Biochemist: The target is a DUF192 domain-containing protein from Gammaproteobacteria.

Target sequence: MKWLTAGVCGVALLWLAGCTGQERIEIRVDGARATVELARTPEQRARGLMQRYQLDEGEGMLLVYPRPQTISLWMKDVPIPLDAAFFDEQGALVNIRSMIPDGGKRVYYSQAPALYALEMKQGWFARQGIGVGARLHLPRVIRAQ

Starting binder: DEEEEEEEARRLARRMKEAAAERDGANADQLADLYYHFKRSLAAGGPVSDEQKREARRLLREE

Co-folded model of the target and the binder:
Amino acid sequence: MKWLTAGVCGVALLWLAGCTGQERIEIRVDGARATVELARTPEQRARGLMQRYQLDEGEGMLLVYPRPQTISLWMKDVPIPLDAAFFDEQGALVNIRSMIPDGGKRVYYSQAPALYALEMKQGWFARQGIGVGARLHLPRVIRAQ
Amino acid sequence: DEEEEEEEARRLARRMKEAAAERDGANADQLADLYYHFKRSLAAGGPVSDEQKREARRLLREE
Repeated sequence: MKWLTAGVCGVALLWLAGCTGQERIEIRVDGARATVELARTPEQRARGLMQRYQLDEGEGMLLVYPRPQTISLWMKDVPIPLDAAFFDEQGALVNIRSMIPDGGKRVYYSQAPALYALEMKQGWFARQGIGVGARLHLPRVIRAQ
Repeated sequence: DEEEEEEEARRLARRMKEAAAERDGANADQLADLYYHFKRSLAAGGPVSDEQKREARRLLREE
């Protein structure tokens, strides 16, 4: 009975696969550590943290863009408040926006061209003392797809 | 009315998808990203905001 010893059928494999196709990495903003999912494609960036009803402290998402640009974010189907920090291609903080679940009505912009958007639980940047002069540190070169 | 607004959103999404495939640089990237936002909103039957529609028109004009 090899199927019984190999576990369950293909449906169970889909259940176990729990993979979204997104990497998770550890980053730093100054001395603060965060564990983040990467969003590197247009589809991944648009999905963001949709339908995430819970986010642990120090967990979030890093949106990576293919080139410096004014980044636009929306809170469509994101049920918890988030803060977003925008970083330029050198990793320097551009600005931070507090974002609320509003069904996608508001657009939240970077104030200057940025290459990264870091979405964290509301208040995380303030609790870490992250503000003007902060710098994002990545564990390796990360490019958008 | 709402039906006209939804039809405009679908037209904008189609135009953005086409423009993103034809253009280069940051404009093309921004169009592709905004297209996916429109696509998700329309598939869920939810509204596309006036701000999103204004952004779409702006990006389409920038070329």

Structural biologist: All structures and binding effects here are computed predictions, not measurements.

Biochemist: The first candidate is S49P, at a binder loop serine that lies against target K105. Is the interaction likely to be reinforced?

Structural biologist: Yes, likely reinforced, so this becomes the parent. The proline rests on target G104 instead. Binder E51 loses a hydrogen bond to the target's V107 backbone, and binder A26 eases off target R67, but proline may compensate by stiffening the loop.

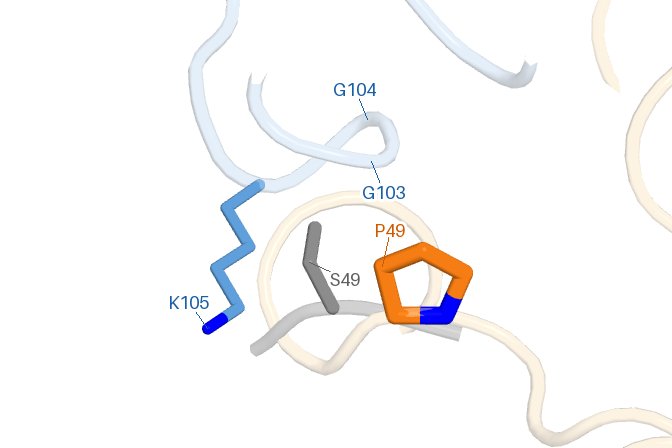
S49P near target G103, G104 and K105, with the old side chain gray, the new one orange and target residues blue. The close-ups each come from a single predicted structure, whose polar contacts are dashed; the text goes by what most predictions agree on, which may be fewer bonds.

Biochemist: Y36M replaces a helix 2 tyrosine touching target P42 and E43. Keep or toss, binding-wise?

Structural biologist: Either; predicted binding hardly changes, and the parent stays. Methionine covers the same residues, so the aromatic ring seems dispensable.

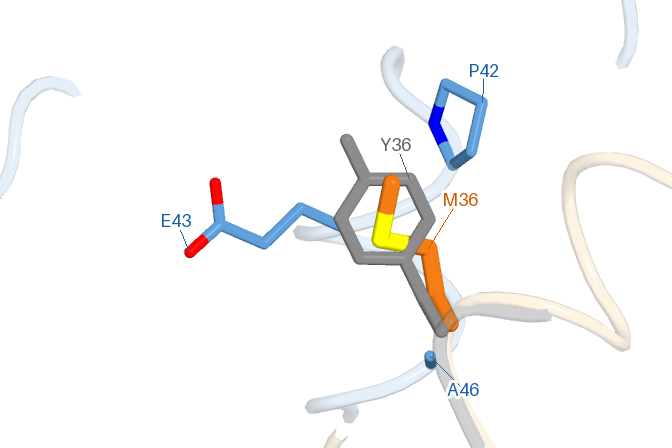
Y36M beside target P42, E43 and A46.

Biochemist: Binder D29, in helix 2, touches target P66 and forms a salt bridge with R67. Hypothetically, would D29W make binding worse or better?

Structural biologist: Far worse, as modelled, with no reliable bound structure. Tryptophan cannot supply the charge pair, and its bulk may not fit against that target loop.

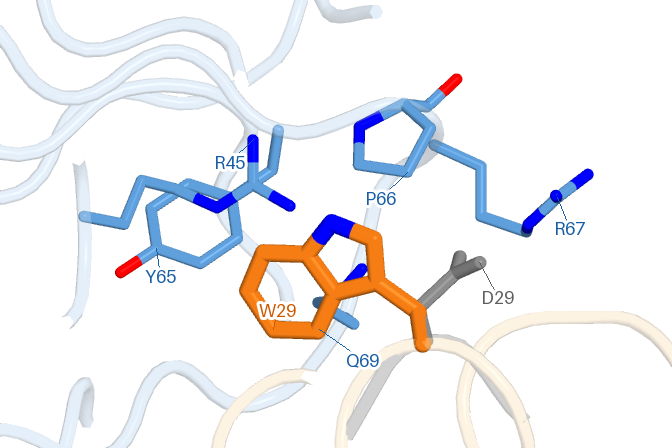
D29W laid onto the parent's pose, near target R45, Y65, P66, R67 and Q69.

Biochemist: Next come D33Y, R40S, Q52F and E55W together. On the target, D33 pairs with R45 and touches P42, R40 meets R47 and M50, Q52 and E55 touch W74, and E55 hydrogen-bonds to Y109. Do these edits weaken the interaction?

Structural biologist: Yes, severely in the prediction, which leaves the placement uncertain. Losing a salt bridge while adding bulky rings could explain it, but no single edit can be blamed.

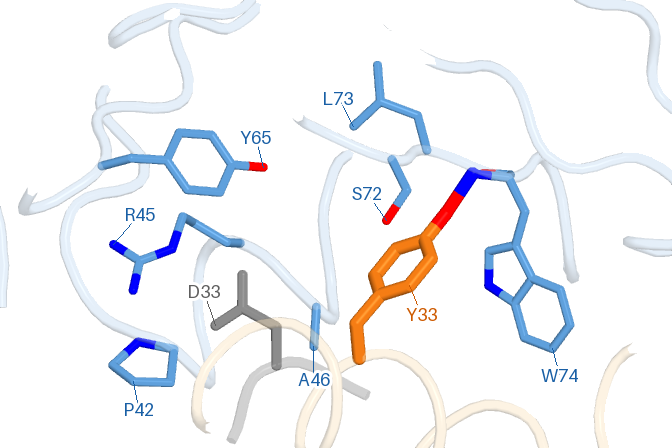
D33Y amid target P42, R45, A46, Y65, S72, L73 and W74.

Biochemist: Would you keep or drop a candidate with Q30I, D33P, Y36H and E51L? Q30 hydrogen-bonds to the target's T70 backbone, D33 pairs with target R45, Y36 covers target P42 and E43, and E51 touches target V107.

Structural biologist: Drop it; predicted binding suffers badly, and no convincing complex emerges. The hydrogen bond and salt bridge both become impossible, and proline may distort helix 2, though these effects cannot be separated.

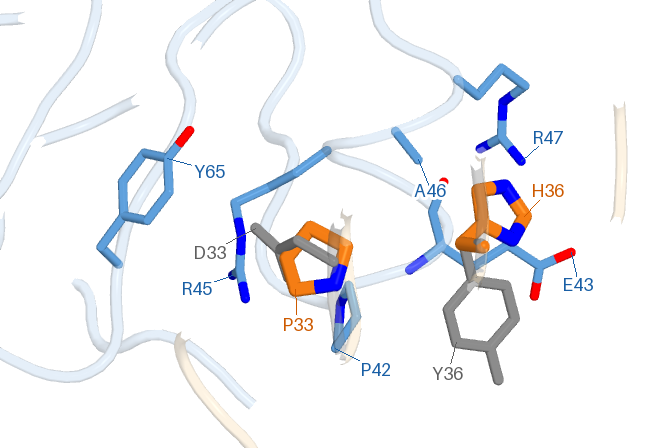
D33P and Y36H overlaid on the parent's pose, with target P42, E43, R45, A46, R47 and Y65.

Biochemist: Is P49Y likely to reinforce the interaction? That loop proline sits on target G104.

Structural biologist: No, likely undermine it. Tyrosine reaches target G104 and K105, and other contacts appear, although binder E55 leaves target W74. Since proline outperforms both serine and tyrosine, backbone restraint probably matters more here than reach.

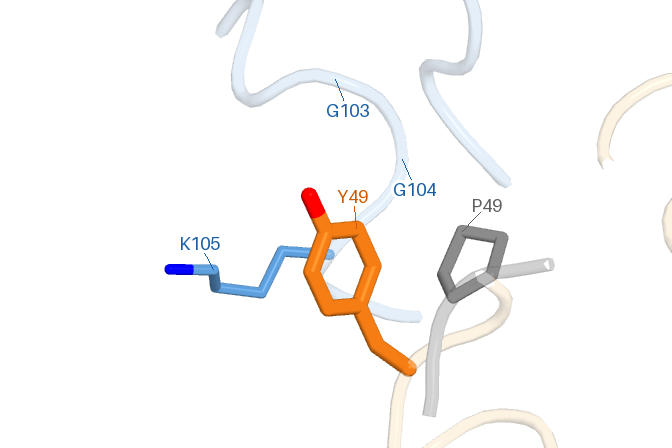
P49Y next to target G103, G104 and K105.

Biochemist: P47E changes a binder loop proline that only grazes target K76. Keep or toss?

Structural biologist: Either; computed binding is about the same, so the parent stands. Glutamate also just brushes that lysine, apparently too distant for a useful charge pair.

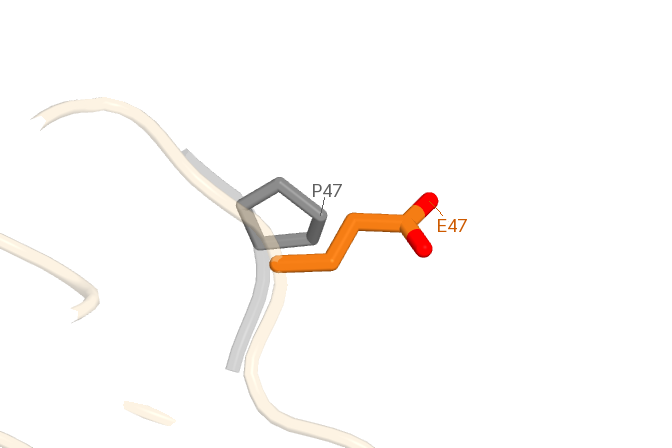
P47E, with no target residue close enough to draw.

Biochemist: Y36 lies on target P42 and E43, and Q52, in helix 3, on target W74. Would Y36W with Q52A make binding worse or better?

Structural biologist: Worse, by prediction. The new tryptophan adds target A46, and alanine still touches target W74, but binder E55 loses that ring. Thinner coverage of it may be the cost, though neither edit is tested alone.

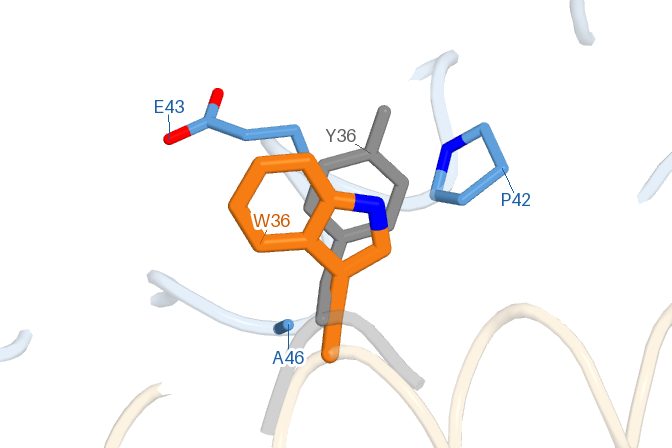
Y36W against target P42, E43 and A46.

Biochemist: Binder E55, in helix 3, leans on target W74 and hydrogen-bonds to Y109. Does E55D weaken the interaction?

Structural biologist: Yes, it is predicted to. Aspartate keeps the hydrogen bond but falls short of target W74. Binder L34 also leaves that ring, while binder H37 hydrogen-bonds to it and P49 shifts onto it. The shorter acid seems to disturb the packing there.

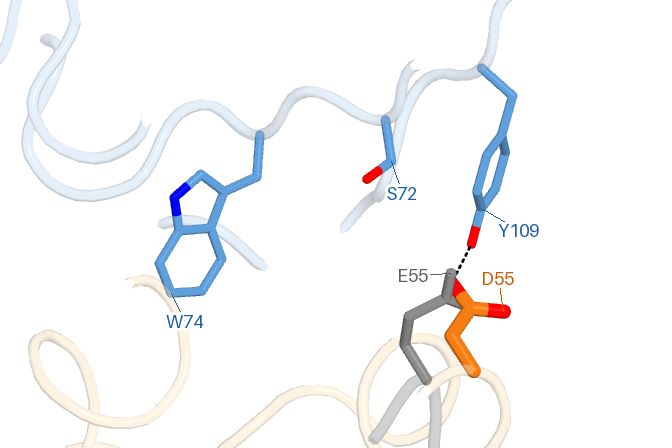
E55D with target S72, W74 and Y109.

Biochemist: Would you keep or drop D33T with L34V? In helix 2, D33 meets target P42 and R45, and L34 touches target W74.

Structural biologist: Drop it; modelled binding falls sharply, without a trustworthy pose. Threonine lacks the charge to pair with the arginine, and both replacements branch near the backbone, which helices tolerate poorly. Either edit could be responsible.

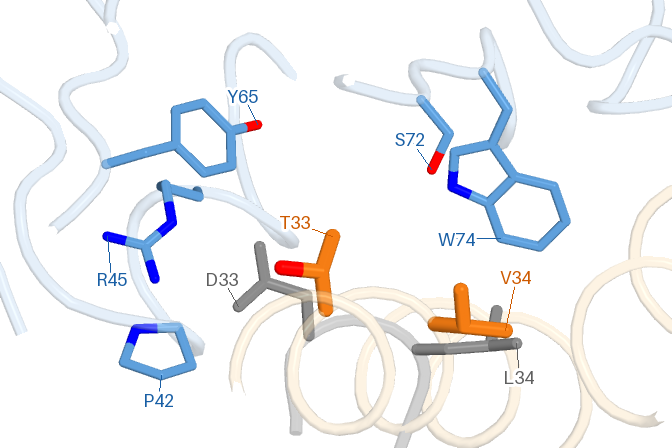
D33T and L34V near target P42, R45, Y65, S72 and W74.

Biochemist: Q30, in helix 2, hydrogen-bonds to the target's T70 backbone. Is Q30K likely to reinforce the interaction?

Structural biologist: No, it is likely undermined. Lysine retains that bond and adds contact with target Q69, but binder E55 loses its bond to target Y109. Added positive charge may also be unwelcome on this basic surface.

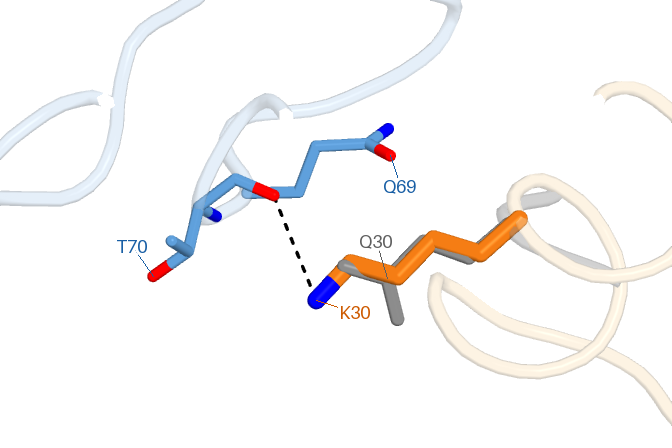
Q30K beside target Q69 and T70.

Biochemist: Y36S, P47E, E51D and E55D: keep or toss? On the target, Y36 covers P42 and E43, P47 skims K76, E51 touches V107, and E55 meets W74 and Y109.

Structural biologist: Toss; expected binding worsens greatly. Serine loses target E43, and binder D55 and L34 both miss target W74. E55D is unfavorable alone and P47E neutral, so shortening positions 36 and 51 may add to the damage.

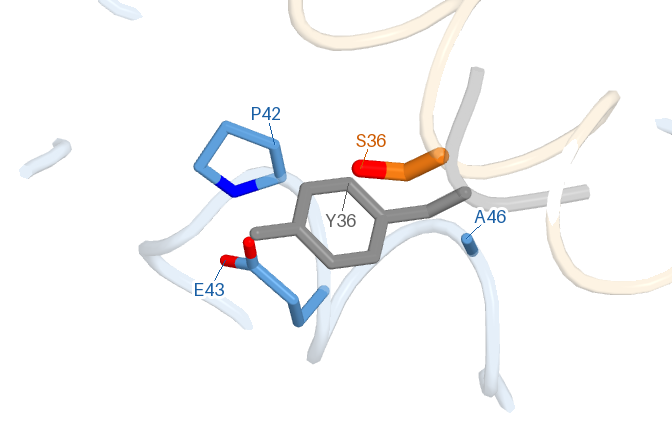
Y36S facing target P42, E43 and A46.

Biochemist: Would A26F, L34K, Y36F and E55R together make binding worse or better? A26 lightly touches target R67, P68 and Q69, Y36 covers target P42 and E43, L34 and E55 contact target W74, and E55 also bonds to target Y109.

Structural biologist: Much worse, in the prediction, with no dependable docking arrangement. The new positive charges may be repelled by the basic target, and phenylalanine at 26 may crowd its loop, but the cause is unresolved.

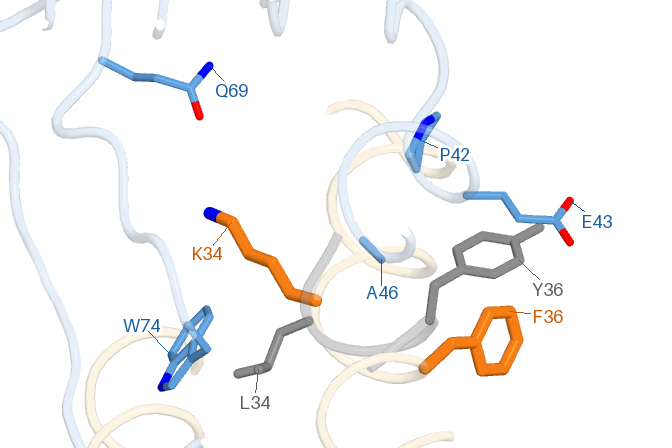
Y36F and L34K placed on the parent's pose, with target P42, E43, A46, Q69 and W74.

Biochemist: Do R40E and E55L weaken the interaction? R40, in helix 2, touches target M50 and sits against the like-charged R47. E55 contacts target W74 and Y109.

Structural biologist: No, the predicted interaction tightens, making this the parent. E40 forms a salt bridge with target R47 and touches M50 and W74, while L55 only skims target S72 and Y109. Binder E51 regains its backbone hydrogen bond, and binder L34 leaves the tryptophan. Relieving the repulsion plausibly helps, though the edits share the credit.

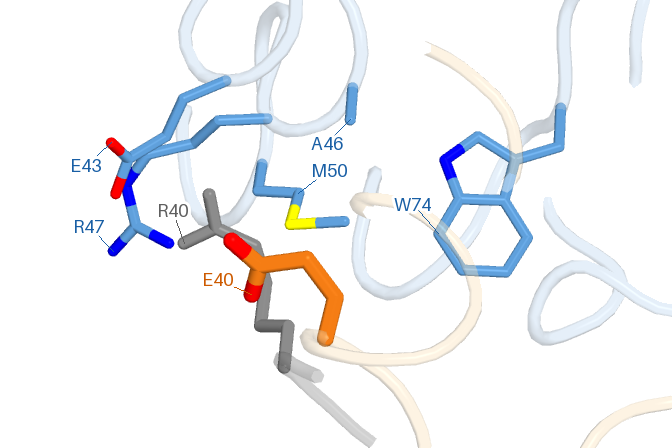
R40E among target E43, A46, R47, M50 and W74.

Biochemist: E40I replaces that glutamate, which pairs with target R47 and touches M50 and W74. Would you keep it or drop it?

Structural biologist: Keep it; computed binding improves, and it becomes the parent. Isoleucine nestles against target A46, M50 and W74. Covering this nonpolar patch is apparently worth more than the salt bridge.

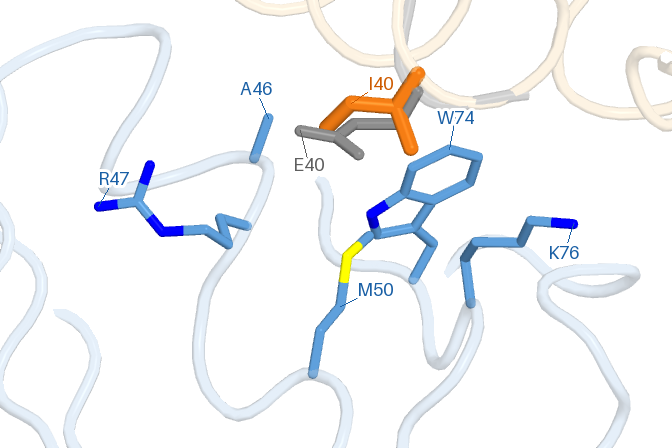
E40I with target A46, R47, M50, W74 and K76.

Biochemist: Are E2D, H37A, G46D and R54E likely to reinforce the interaction? H37, in helix 2, touches target A46 and W74; the others have no lasting target contact.

Structural biologist: Yes, likely reinforce it, so all are carried forward. Binder D46, in the loop, forms a salt bridge with target K76, and A37 still touches target W74. Binder I40, P49 and L55 gain contact with target K76, W74 and Y109, respectively, while D2 and E54 stay clear. Added negative charge and closer packing could both help, but no edit is isolated.

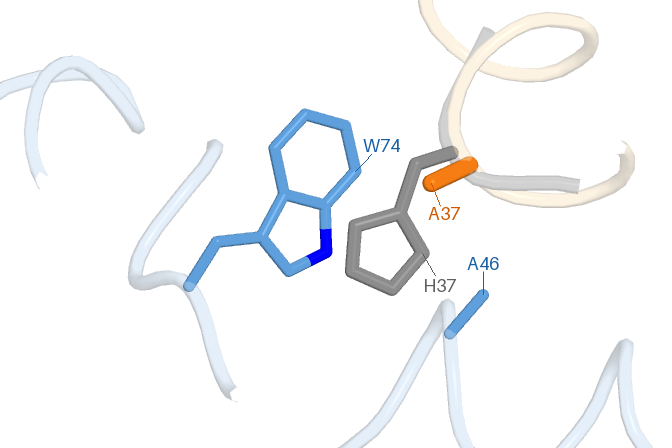
H37A next to target A46 and W74.

Biochemist: Which design is best overall?

Structural biologist: That last candidate, predicted to bind far better than the start, with a confidently modelled interface. It carries E2D, H37A, R40I, G46D, S49P, R54E and E55L.

Final binder: DDEEEEEEARRLARRMKEAAAERDGANADQLADLYYAFKISLAAGDPVPDEQKELARRLLREE

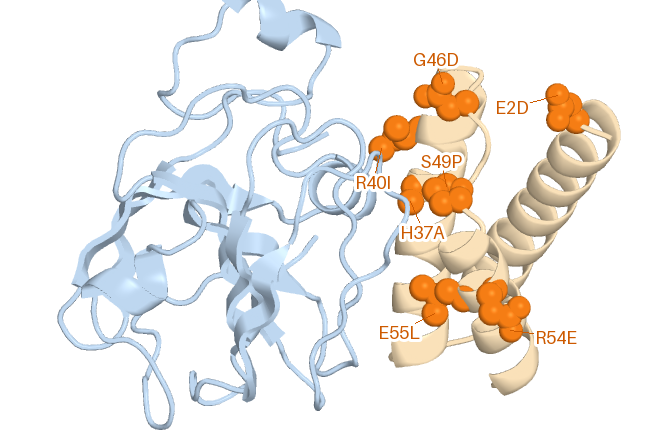
The final complex, target pale blue and binder pale orange, with side chains that differ from the start as orange spheres.

Biochemist: What does this target want from a binder?

Structural biologist: The predictions favor acids facing its basic residues: binder D29 with target R67, D33 with R45, and D46 with K76, although only D29 is tested alone. They also favor covering target W74, here with binder A37, I40, P49 and Q52. Position 40 does best with nonpolar isoleucine and 49 with rigid proline, while 36 accepts tyrosine or methionine. Binder Q30 and E51 hydrogen-bond to the target backbone at T70 and V107, and binder L55 and R58 meet target Y109.

The predictions argue against a bulky ring at 29 or 49, lysine at 30 and aspartate at 55. Replacing D33 or placing a positive charge opposite target R47 also looks unfavorable, though that evidence comes only from combined edits.